# Swap by swap: a nanobody against an archaeal DUF5611 protein

The target is a DUF5611 domain-containing protein from Archaea.

Target sequence: MQIQPIKRGHGKNLEGDGLRRILADVFGEEHVGESSGKYEVFYGALNPLRTWLEGKGLAVETIMKKDVDEEVARDTIKKYNQFLDRATGYTAKERIKRARKGG

Starting nanobody, numbered sequentially along the chain: EVQLVESGGGLVQPGRSLTLSCAASGFTVSNSVMGWYRQAPGKQRELVAAIFQGLTLYADSVKGRFTISRDNAKNSIYLQMNSLRPEDTALYYCARADIFGENGDPDVWGQGTQVTVSS

Modelled complex:
């Protein structure tokens, strides 16, 4: 489990049905499940992605299929980062740099 | 400063094994798409293996012989190379993919470590 920081002021976009809507937009509604306030996505190599709001951050857990081809892997990585960009308000580039600064 | 430093290359006989290491600084490996590439003399640089969040990919030529892995605590990736062949001879590079580029080509490269498999 990893807690991704959410950009200050961005959390309002996740209130109510917001997180579910982002998941549906990125991965397709048919791939998004919900159980007890947590979401599961089975898409591409994700088997699954689990995600939910945890305090001021976004909890993320991933289990990946083995032996996927390159096309599936590239699409999965693209969609995963699109989801985090929208959900956290930080770009993937910012998230990579953010861990370096400890913040 | 973003840096990638490879180590572990050398001269080995066919059929032997080597482990390459790549230490990253200035960014987090666990949030990045990381890869190993190689370039033999007179050939283009080619992807050998890539890793992201436990997702792994391998070139067909190394599948079953090479294993990429990641150690988040050491901010490092590794390439375990088994059953080495003369055609694996190359300069091996650690790289971070530019997931913002159209093709996902690397935006950070190490200096490379030479692997020579002599028959």
């Amino acid at each position: 489990m990893q807690i991704q920081p959410i950009k200050r002021g961005h959390g309002k976009n996740l209130e109510g049905d917001g997180l579910r809507r982002i998941l549906a937009d990125v991965f397709g509604e048919e791939h998004v499940g919900e159980s007890s306030g947590k979401y599961e996505v089975f898409y591409g190599a994700l088997n699954p992605l689990r995600t939910w709001l945890e305090g001021k951050g976004l909890a993320v857990e991933t289990i990946m299929k083995k032996d996927v081809d390159e096309e599936v892997a590239r699409d999965t990585i693209k969609k995963y980062n699109q989801f985090l960009d929208r959900a956290t308000g930080y770009t993937a580039k910012e998230r990579i740099k953010r861990a370096r600064k400890g913040g | 400063e973003v840096q990638l430093v490879e180590s572990g290359g050398g001269l080995v006989q066919p059929g032997r094994s080597l482990t390459l290491s790549c230490a990253a600084s200035g960014f987090t490996v666990s949030n990045s798409v990381m890869g190993w590439y190689r370039q033999a003399p007179g050939k283009q640089r080619e992807l050998v293996a890539a890793i992201f969040q436990g997702l792994t990919l391998y070139a067909d030529s190394v599948k079953g012989r090479f294993t990429i892995s990641r150690d988040n605590a050491k901010n490092s990736i590794y390439l375990q190379m088994n059953s080495l062949r003369p055609e694996d001879t190359a300069l091996y590079y650690c790289a971070r993919a530019d997931i913002f580029g159209e093709n996902g080509d690397p935006d950070v490269w190490g200096q490379g470590t030479q692997v020579t498999v002599s028959s």

Nothing here is measured in a laboratory: the structures are predicted, and each effect is judged from the computed interface.

## The binding loops and the target's helices

Problem 1. What do the CDR1 swaps G26→Y and V33→I do to the starting design?

Solution. Computed binding goes down sharply. Originally G26 grazes target R100 and V33 rests on target I77, but the variant cannot be placed reliably. Tyrosine may be too bulky or restrictive for the glycine's position, though neither swap is tested alone. The start remains the template, the best design so far, on which each trial builds.

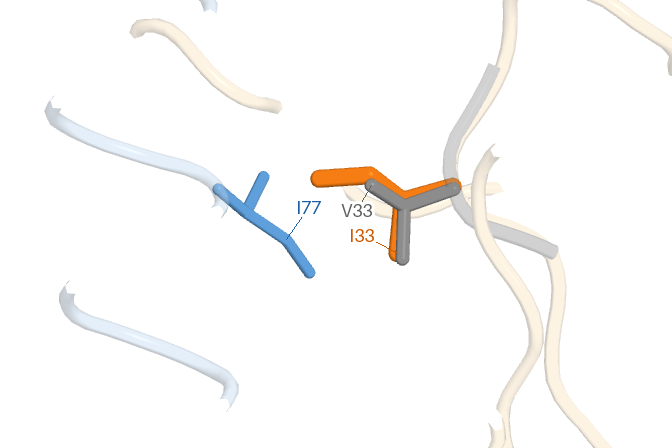
V33→I beside target I77, with the old side chain gray, the new one orange and the target's residues blue. The close-ups each come from a single predicted structure, whose polar contacts are dashed; the text goes by what most predictions agree on, which may be fewer bonds.

Problem 2. How does G54→S in CDR2 fare together with I99→D and N103→D in CDR3?

Solution. The trio comes out far ahead in the prediction and becomes the template. Where G54 only brushes target M64, serine hydrogen-bonds to the backbone of target K65. Binder position 99 stays in light contact, and position 103 gives up a backbone hydrogen bond to target R74.

The nanobody shifts, bringing its F52 and Q53 onto target M64 and letting Q53 hydrogen-bond to target T62, while CDR1 loses packing on target I77 and I96. The serine hydroxyl may anchor CDR2, and extra acids may suit this lysine-rich surface, but the credit is shared.

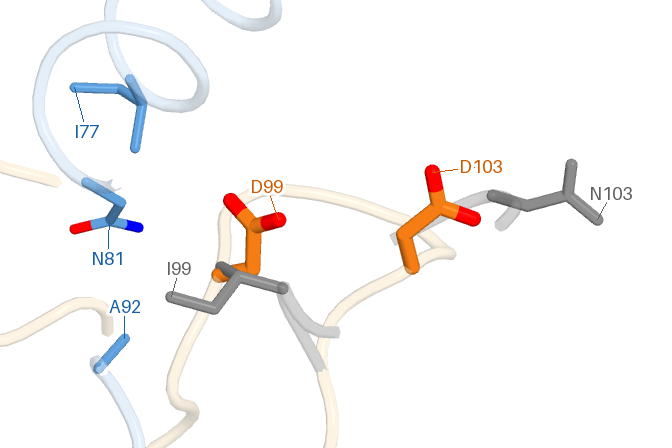
I99→D and N103→D, shown with target I77, N81 and A92.

Problem 3. What follows from N31→L in CDR1 with S54→F and Y58→N in CDR2?

Solution. The predicted effect is strongly negative. In the template, all three positions make hydrogen bonds: N31 to target Q2, S54 to the backbone of target K65, and Y58, through its own backbone, to target E70. No dependable arrangement emerges afterward. Leucine and phenylalanine side chains cannot form such bonds, which may contribute.

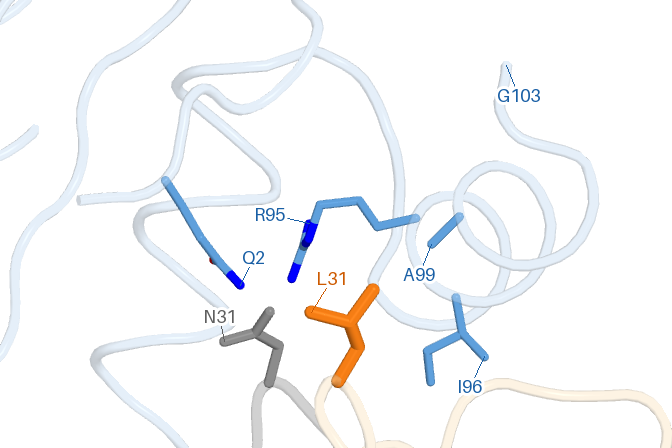
N31→L, shown with target Q2, I96 and A99.

Problem 4. Does L57→I in CDR2, paired with D107→T in CDR3, change the prediction?

Solution. The pair is expected to reduce affinity greatly. L57 lies against target E70 and R74, whereas isoleucine meets E70 and A73. Threonine loses D107's faint contact with target I96 and K97. As the nanobody moves, the salt bridges from its E102 to target R74 and from its D105 to target K93 break, so the cost may arise away from the swaps themselves.

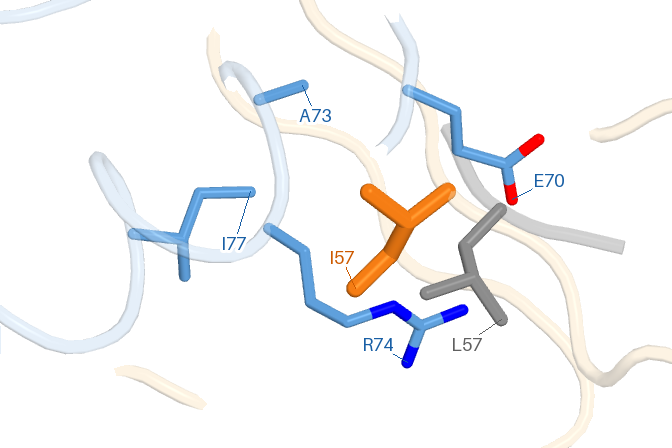
L57→I among target E70, A73, R74 and I77.

## CDR2 and CDR3 around target M64, I77 and K93

Problem 5. What happens with F52→L and Y58→R in CDR2 plus F100→E in CDR3?

Solution. Computed binding falls steeply, and the nanobody's placement becomes uncertain. The template's F52 covers target M64, I77 and Y80, its F100 covers target A73, R74 and I77, and its Y58 backbone bonds to target E70. Both phenylalanines thus meet the same isoleucine. Shrinking one and charging the other plausibly spoils this largely nonpolar patch.

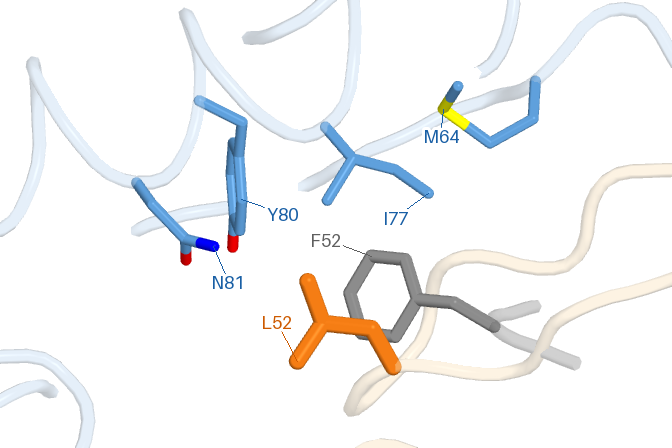
F52→L with target M64, I77, Y80 and N81.

Problem 6. Where do Q53→Y in CDR2 and D98→N in CDR3 leave the design?

Solution. It finishes far behind in the prediction. Tyrosine leans on target T62 and M64 but lacks glutamine's hydrogen bond to T62. Asparagine keeps D98's backbone hydrogen bond to target N81, yet, being neutral, forms no salt bridge with target K93. Binder E102 also loses its bridge to target R74. Similar shape seems a poor substitute for charge, although the tyrosine could also be responsible.

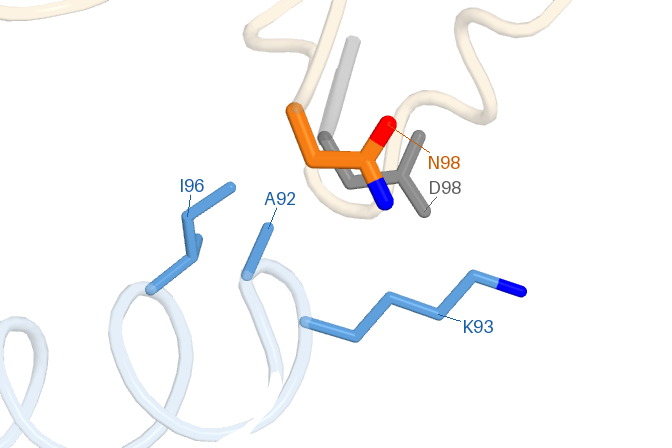
D98→N beside target A92, K93 and I96.

Problem 7. How does CDR2 respond to L55→W and L57→W?

Solution. A large drop in affinity is expected. L55 nestles among target A45, M64, A73 and I77, while L57 rests against target E70 and R74. With two tryptophans, no convincing complex is predicted. At least one site probably lacks room for so large a ring, however hydrophobic it is.

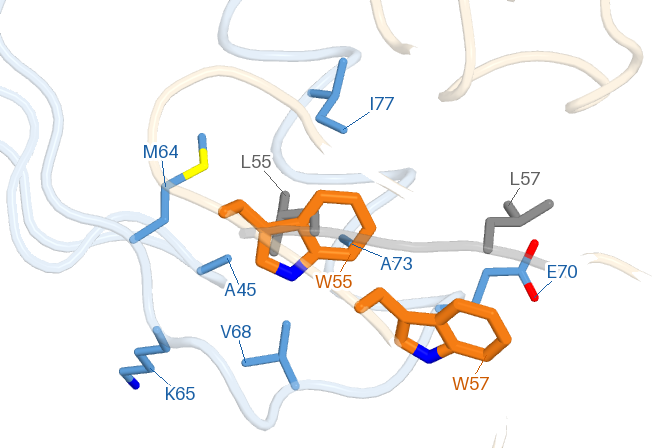
L55→W and L57→W, with target A45, M64, E70, A73 and I77.

Problem 8. What is the effect of F52→V and L55→M in CDR2 with D98→L in CDR3?

Solution. The predicted effect is heavily negative, and the new contacts cannot be read with confidence. In the template, F52 and L55 share target M64 and I77, and D98 pairs with target K93. Valine has less reach, methionine is more flexible and leucine has no charge, so any of the three could matter.

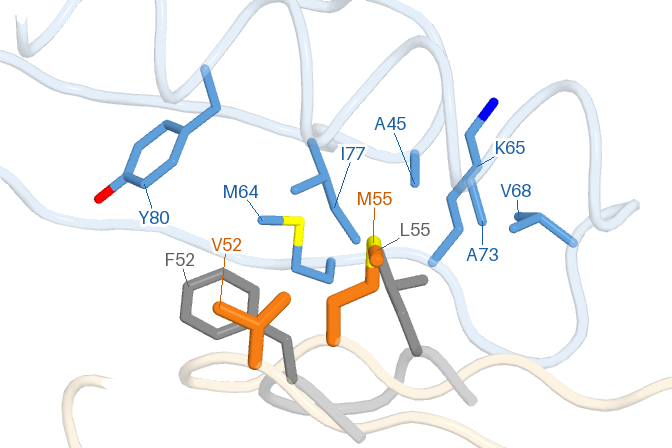
L55→M and F52→V, with target A45, M64, I77 and Y80.

Problem 9. How do Y58→K in CDR2 and D98→E in CDR3 compare with the template?

Solution. They trail it by a wide margin in the prediction. Position 58 loses its backbone hydrogen bond to target E70. Glutamate still touches target K93, but without the salt bridge or the backbone bond to target N81. The nanobody repositions, gaining CDR1 contacts while its S54 releases target K65 and its framework K63 releases target E70. Position 98 may need aspartate's length as well as its charge.

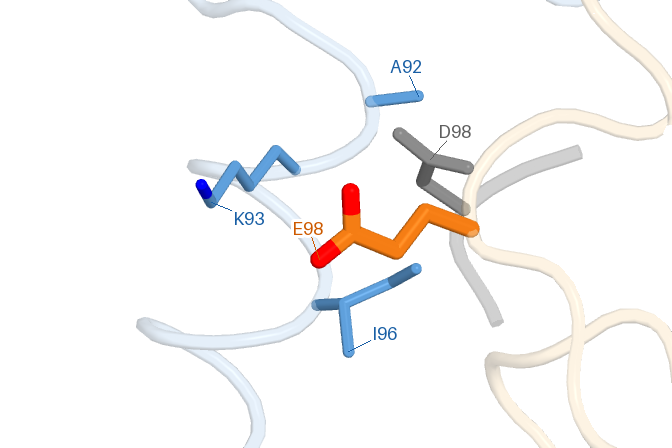
D98→E with target A92, K93 and I96.

Problem 10. What comes of T56→N in CDR2 with R96→W in CDR3?

Solution. Computed binding goes down. Asparagine drops T56's marginal contact with target E70. Tryptophan still sits on target I96 but loses arginine's hydrogen bond to that residue's backbone. In the shifted complex, binder S54 and Y58 lose their hydrogen bonds and D98 its salt bridge. New packing on target I77 and K78 apparently does not compensate.

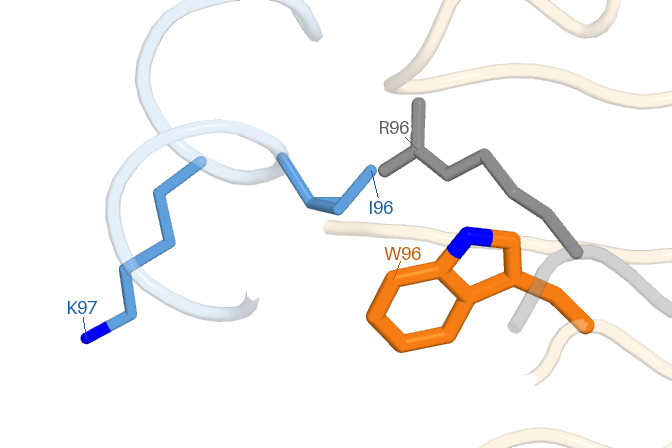
R96→W beside target I96 and K97.

Problem 11. What is predicted for N31→F in CDR1 with F52→D and S54→D in CDR2?

Solution. These swaps are expected to reduce affinity severely, and they yield no trustworthy placement. They replace the residues that hydrogen-bond to target Q2 and K65, along with the ring on target M64, I77 and Y80. Burying an aspartate against that nonpolar surface is one likely penalty.

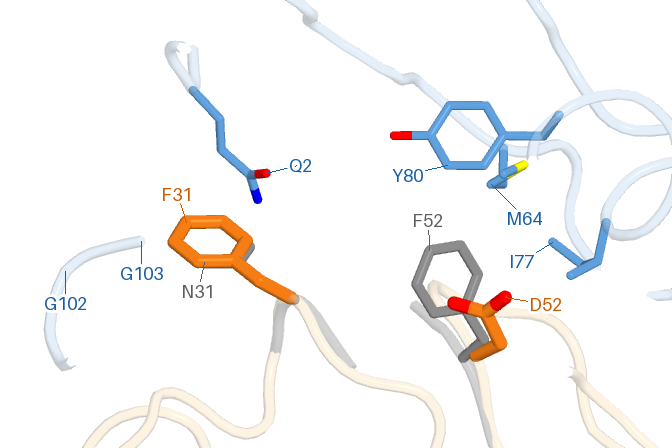
N31→F and F52→D laid onto the template's pose, with target Q2, M64, I77 and Y80.

## The loops facing target K78 and the K93–K97 stretch

Problem 12. Which way do the CDR3 swaps R96→M and D105→Y move computed binding?

Solution. It goes down. R96 hydrogen-bonds to the backbone of target I96 and D105 forms a salt bridge with target K93, whereas neither replacement holds a lasting contact. The nanobody resettles, gaining CDR1 contacts with target I96 and R100 but losing CDR2 contacts with target M64 and K65. The charged originals may help set its overall orientation.

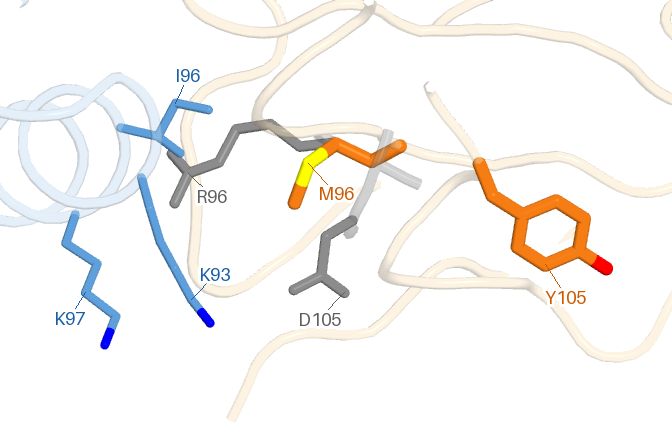
R96→M and D105→Y, with target K93, I96 and K97.

Problem 13. How does the design fare with L57→Q in CDR2 and D98→Y in CDR3?

Solution. It comes out far behind in the prediction. Glutamine keeps leucine's contact with target E70 but not with R74, which also loses its salt bridge to binder E102. Tyrosine retains the backbone bond to target N81 and reaches target I96, but forfeits the salt bridge to target K93. Broader packing seems not to repay the lost charge pairs.

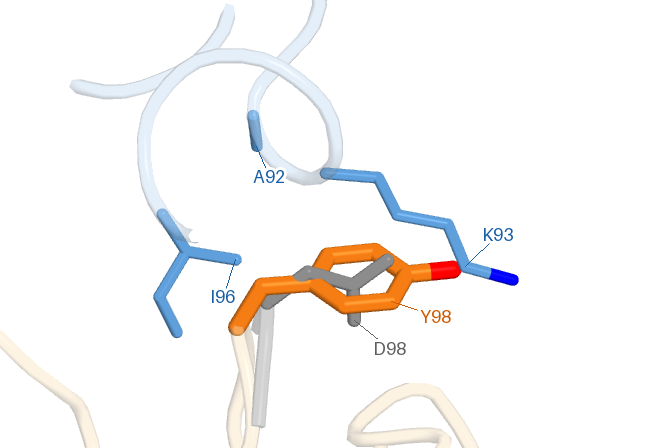
D98→Y against target A92, K93 and I96.

Problem 14. What do G101→D and G104→A do in CDR3?

Solution. The predicted effect is positive, and both swaps enter the template. Neither glycine has a stable target contact. The new aspartate just reaches target R74, the alanine stays clear, and binder F52 loses its packing on target Y80. These contacts do not explain the gain; attraction to nearby positive charges or a stiffer loop might.

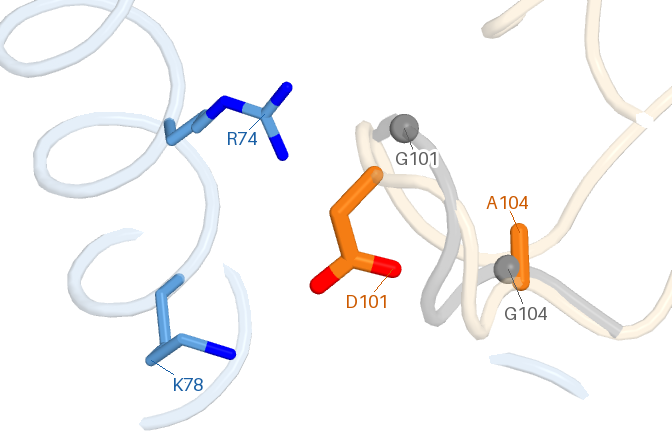
G101→D and G104→A, shown with target R74 and K78.

Problem 15. What results from A97→F and D101→Y, both in CDR3?

Solution. Computed binding drops a long way. Phenylalanine loses alanine's slight touch on target I96, while tyrosine lies on target K78 where aspartate skimmed target R74. The nanobody shifts, restoring its F52 to target Y80 but breaking the bond from its S54 to target K65. Added bulk or lost charge could drive this rearrangement.

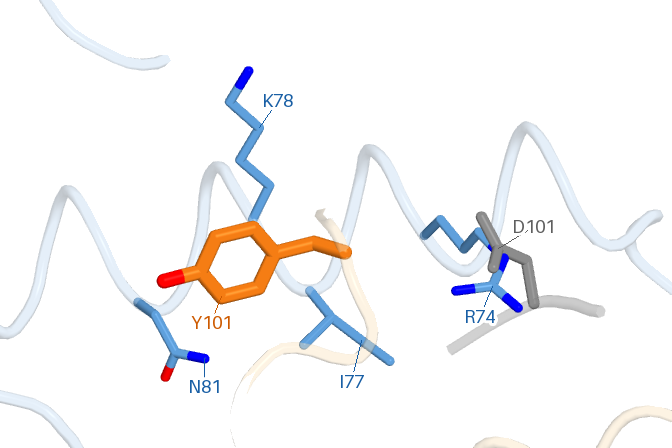
D101→Y with target R74, I77, K78 and N81, the template laid onto the variant's pose.

## Target K65, I77 and I96

Problem 16. How does S54→G in CDR2 combine with D98→L in CDR3?

Solution. The predicted effect is strongly negative. Glycine lacks the hydroxyl that bonds to the backbone of target K65. Leucine touches target K93 without a salt bridge and loses the backbone bond to target N81. Binder F52 and Q53 also slip off target M64, consistent with the loss of polar anchors in both loops.

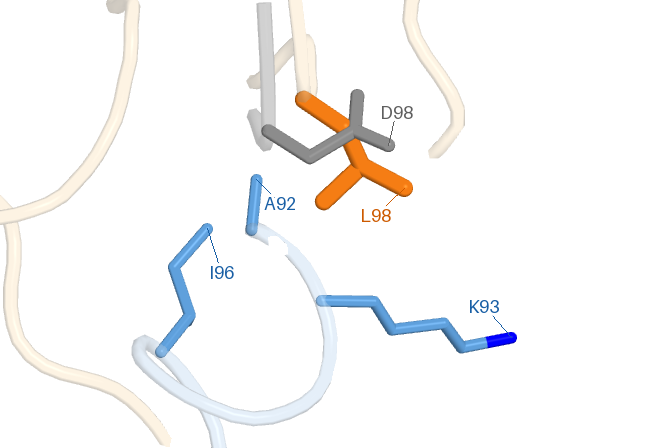
D98→L beside target A92, K93 and I96.

Problem 17. What happens when V33→I in CDR1 accompanies A97→M in CDR3?

Solution. The pair is expected to enhance affinity and is carried into the template. Isoleucine lightly meets target I77, which valine no longer steadily reaches, and methionine grazes target I96 as alanine does. Elsewhere, binder G26 gains a backbone-to-backbone hydrogen bond with target K101. The larger side chains may support the loops, since their direct contacts explain little. V33→I also appears in the first trial, so that loss probably reflects G26→Y or the different template.

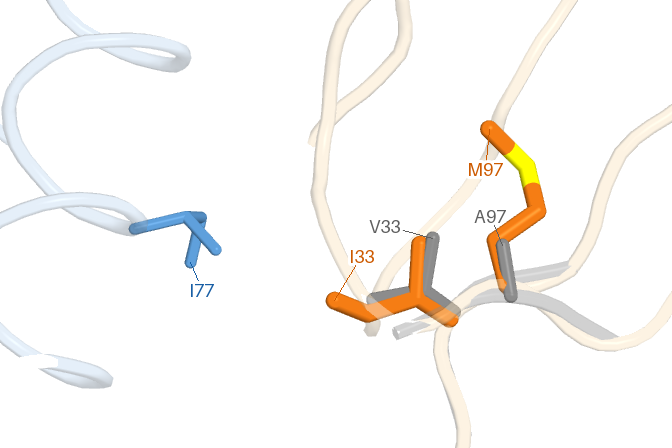
A97→M and V33→I, shown with target I77.

Problem 18. What does S54→G in CDR2 do alongside D107→Y in CDR3?

Solution. Computed binding goes down markedly. Tyrosine extends aspartate's contact with target I96 to K97 and R100, and hydrogen-bonds to R100. Glycine, however, loses serine's bonds to the backbone of target M64 and K65. The bond from binder G26 to target K101 and the bridge from binder D98 to target K93 also vanish. These losses appear to outweigh the local gain.

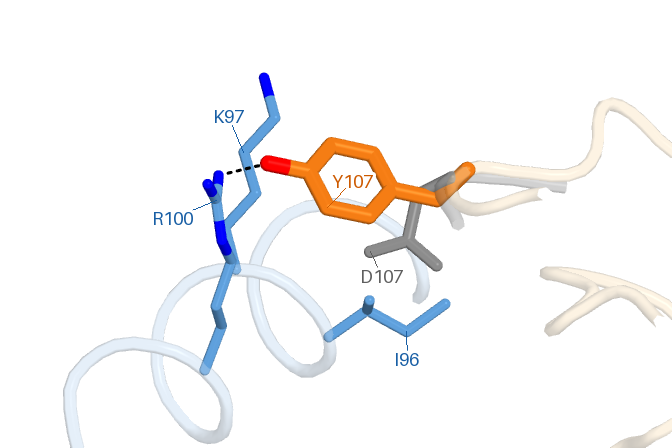
D107→Y with target I96, K97 and R100.

## The whole interface

The best design is the template from trial 17, far ahead of the start in the prediction. It carries V33→I, G54→S, A97→M, I99→D, G101→D, N103→D and G104→A.

Final sequence: EVQLVESGGGLVQPGRSLTLSCAASGFTVSNSIMGWYRQAPGKQRELVAAIFQSLTLYADSVKGRFTISRDNAKNSIYLQMNSLRPEDTALYYCARMDDFDEDADPDVWGQGTQVTVSS

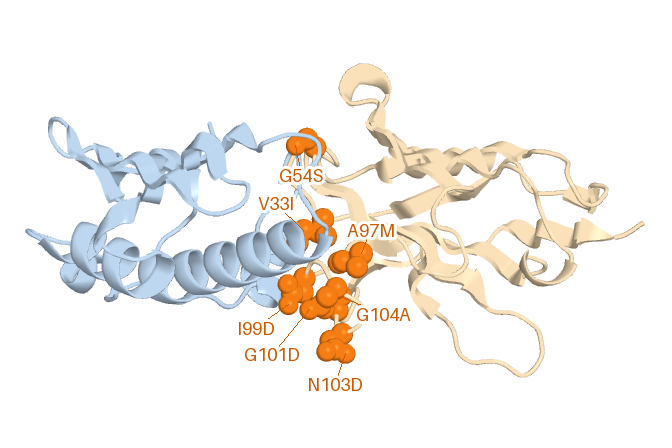
The final complex, with the target pale blue, the binder pale orange and the side chains that differ from the start as orange spheres.

The predictions favor a fitted hydrophobic center: phenylalanines at binder positions 52 and 100 and leucine at 55, together covering target M64, A73 and I77, with binder L57 alongside. Beside this center they favor hydrogen bonding, from binder Q53 to target T62 and from the small S54 to the target backbone at M64 and K65.

In CDR3 they favor acids facing the target's basic residues. In the final model, binder D98 and D105 pair with target K93, binder D99 and D101 with target K78, and binder E102 with target R74. Binder R96 rests on target I96, and framework K63 pairs with target E70.

The predictions argue against shrinking or charging the central phenylalanines, enlarging the leucines to tryptophan, and trading polar anchors for extra packing. Every trial that replaces binder S54 or D98 falls far behind in computed binding. Because the swaps always come in groups, these preferences are inferences from recurring patterns.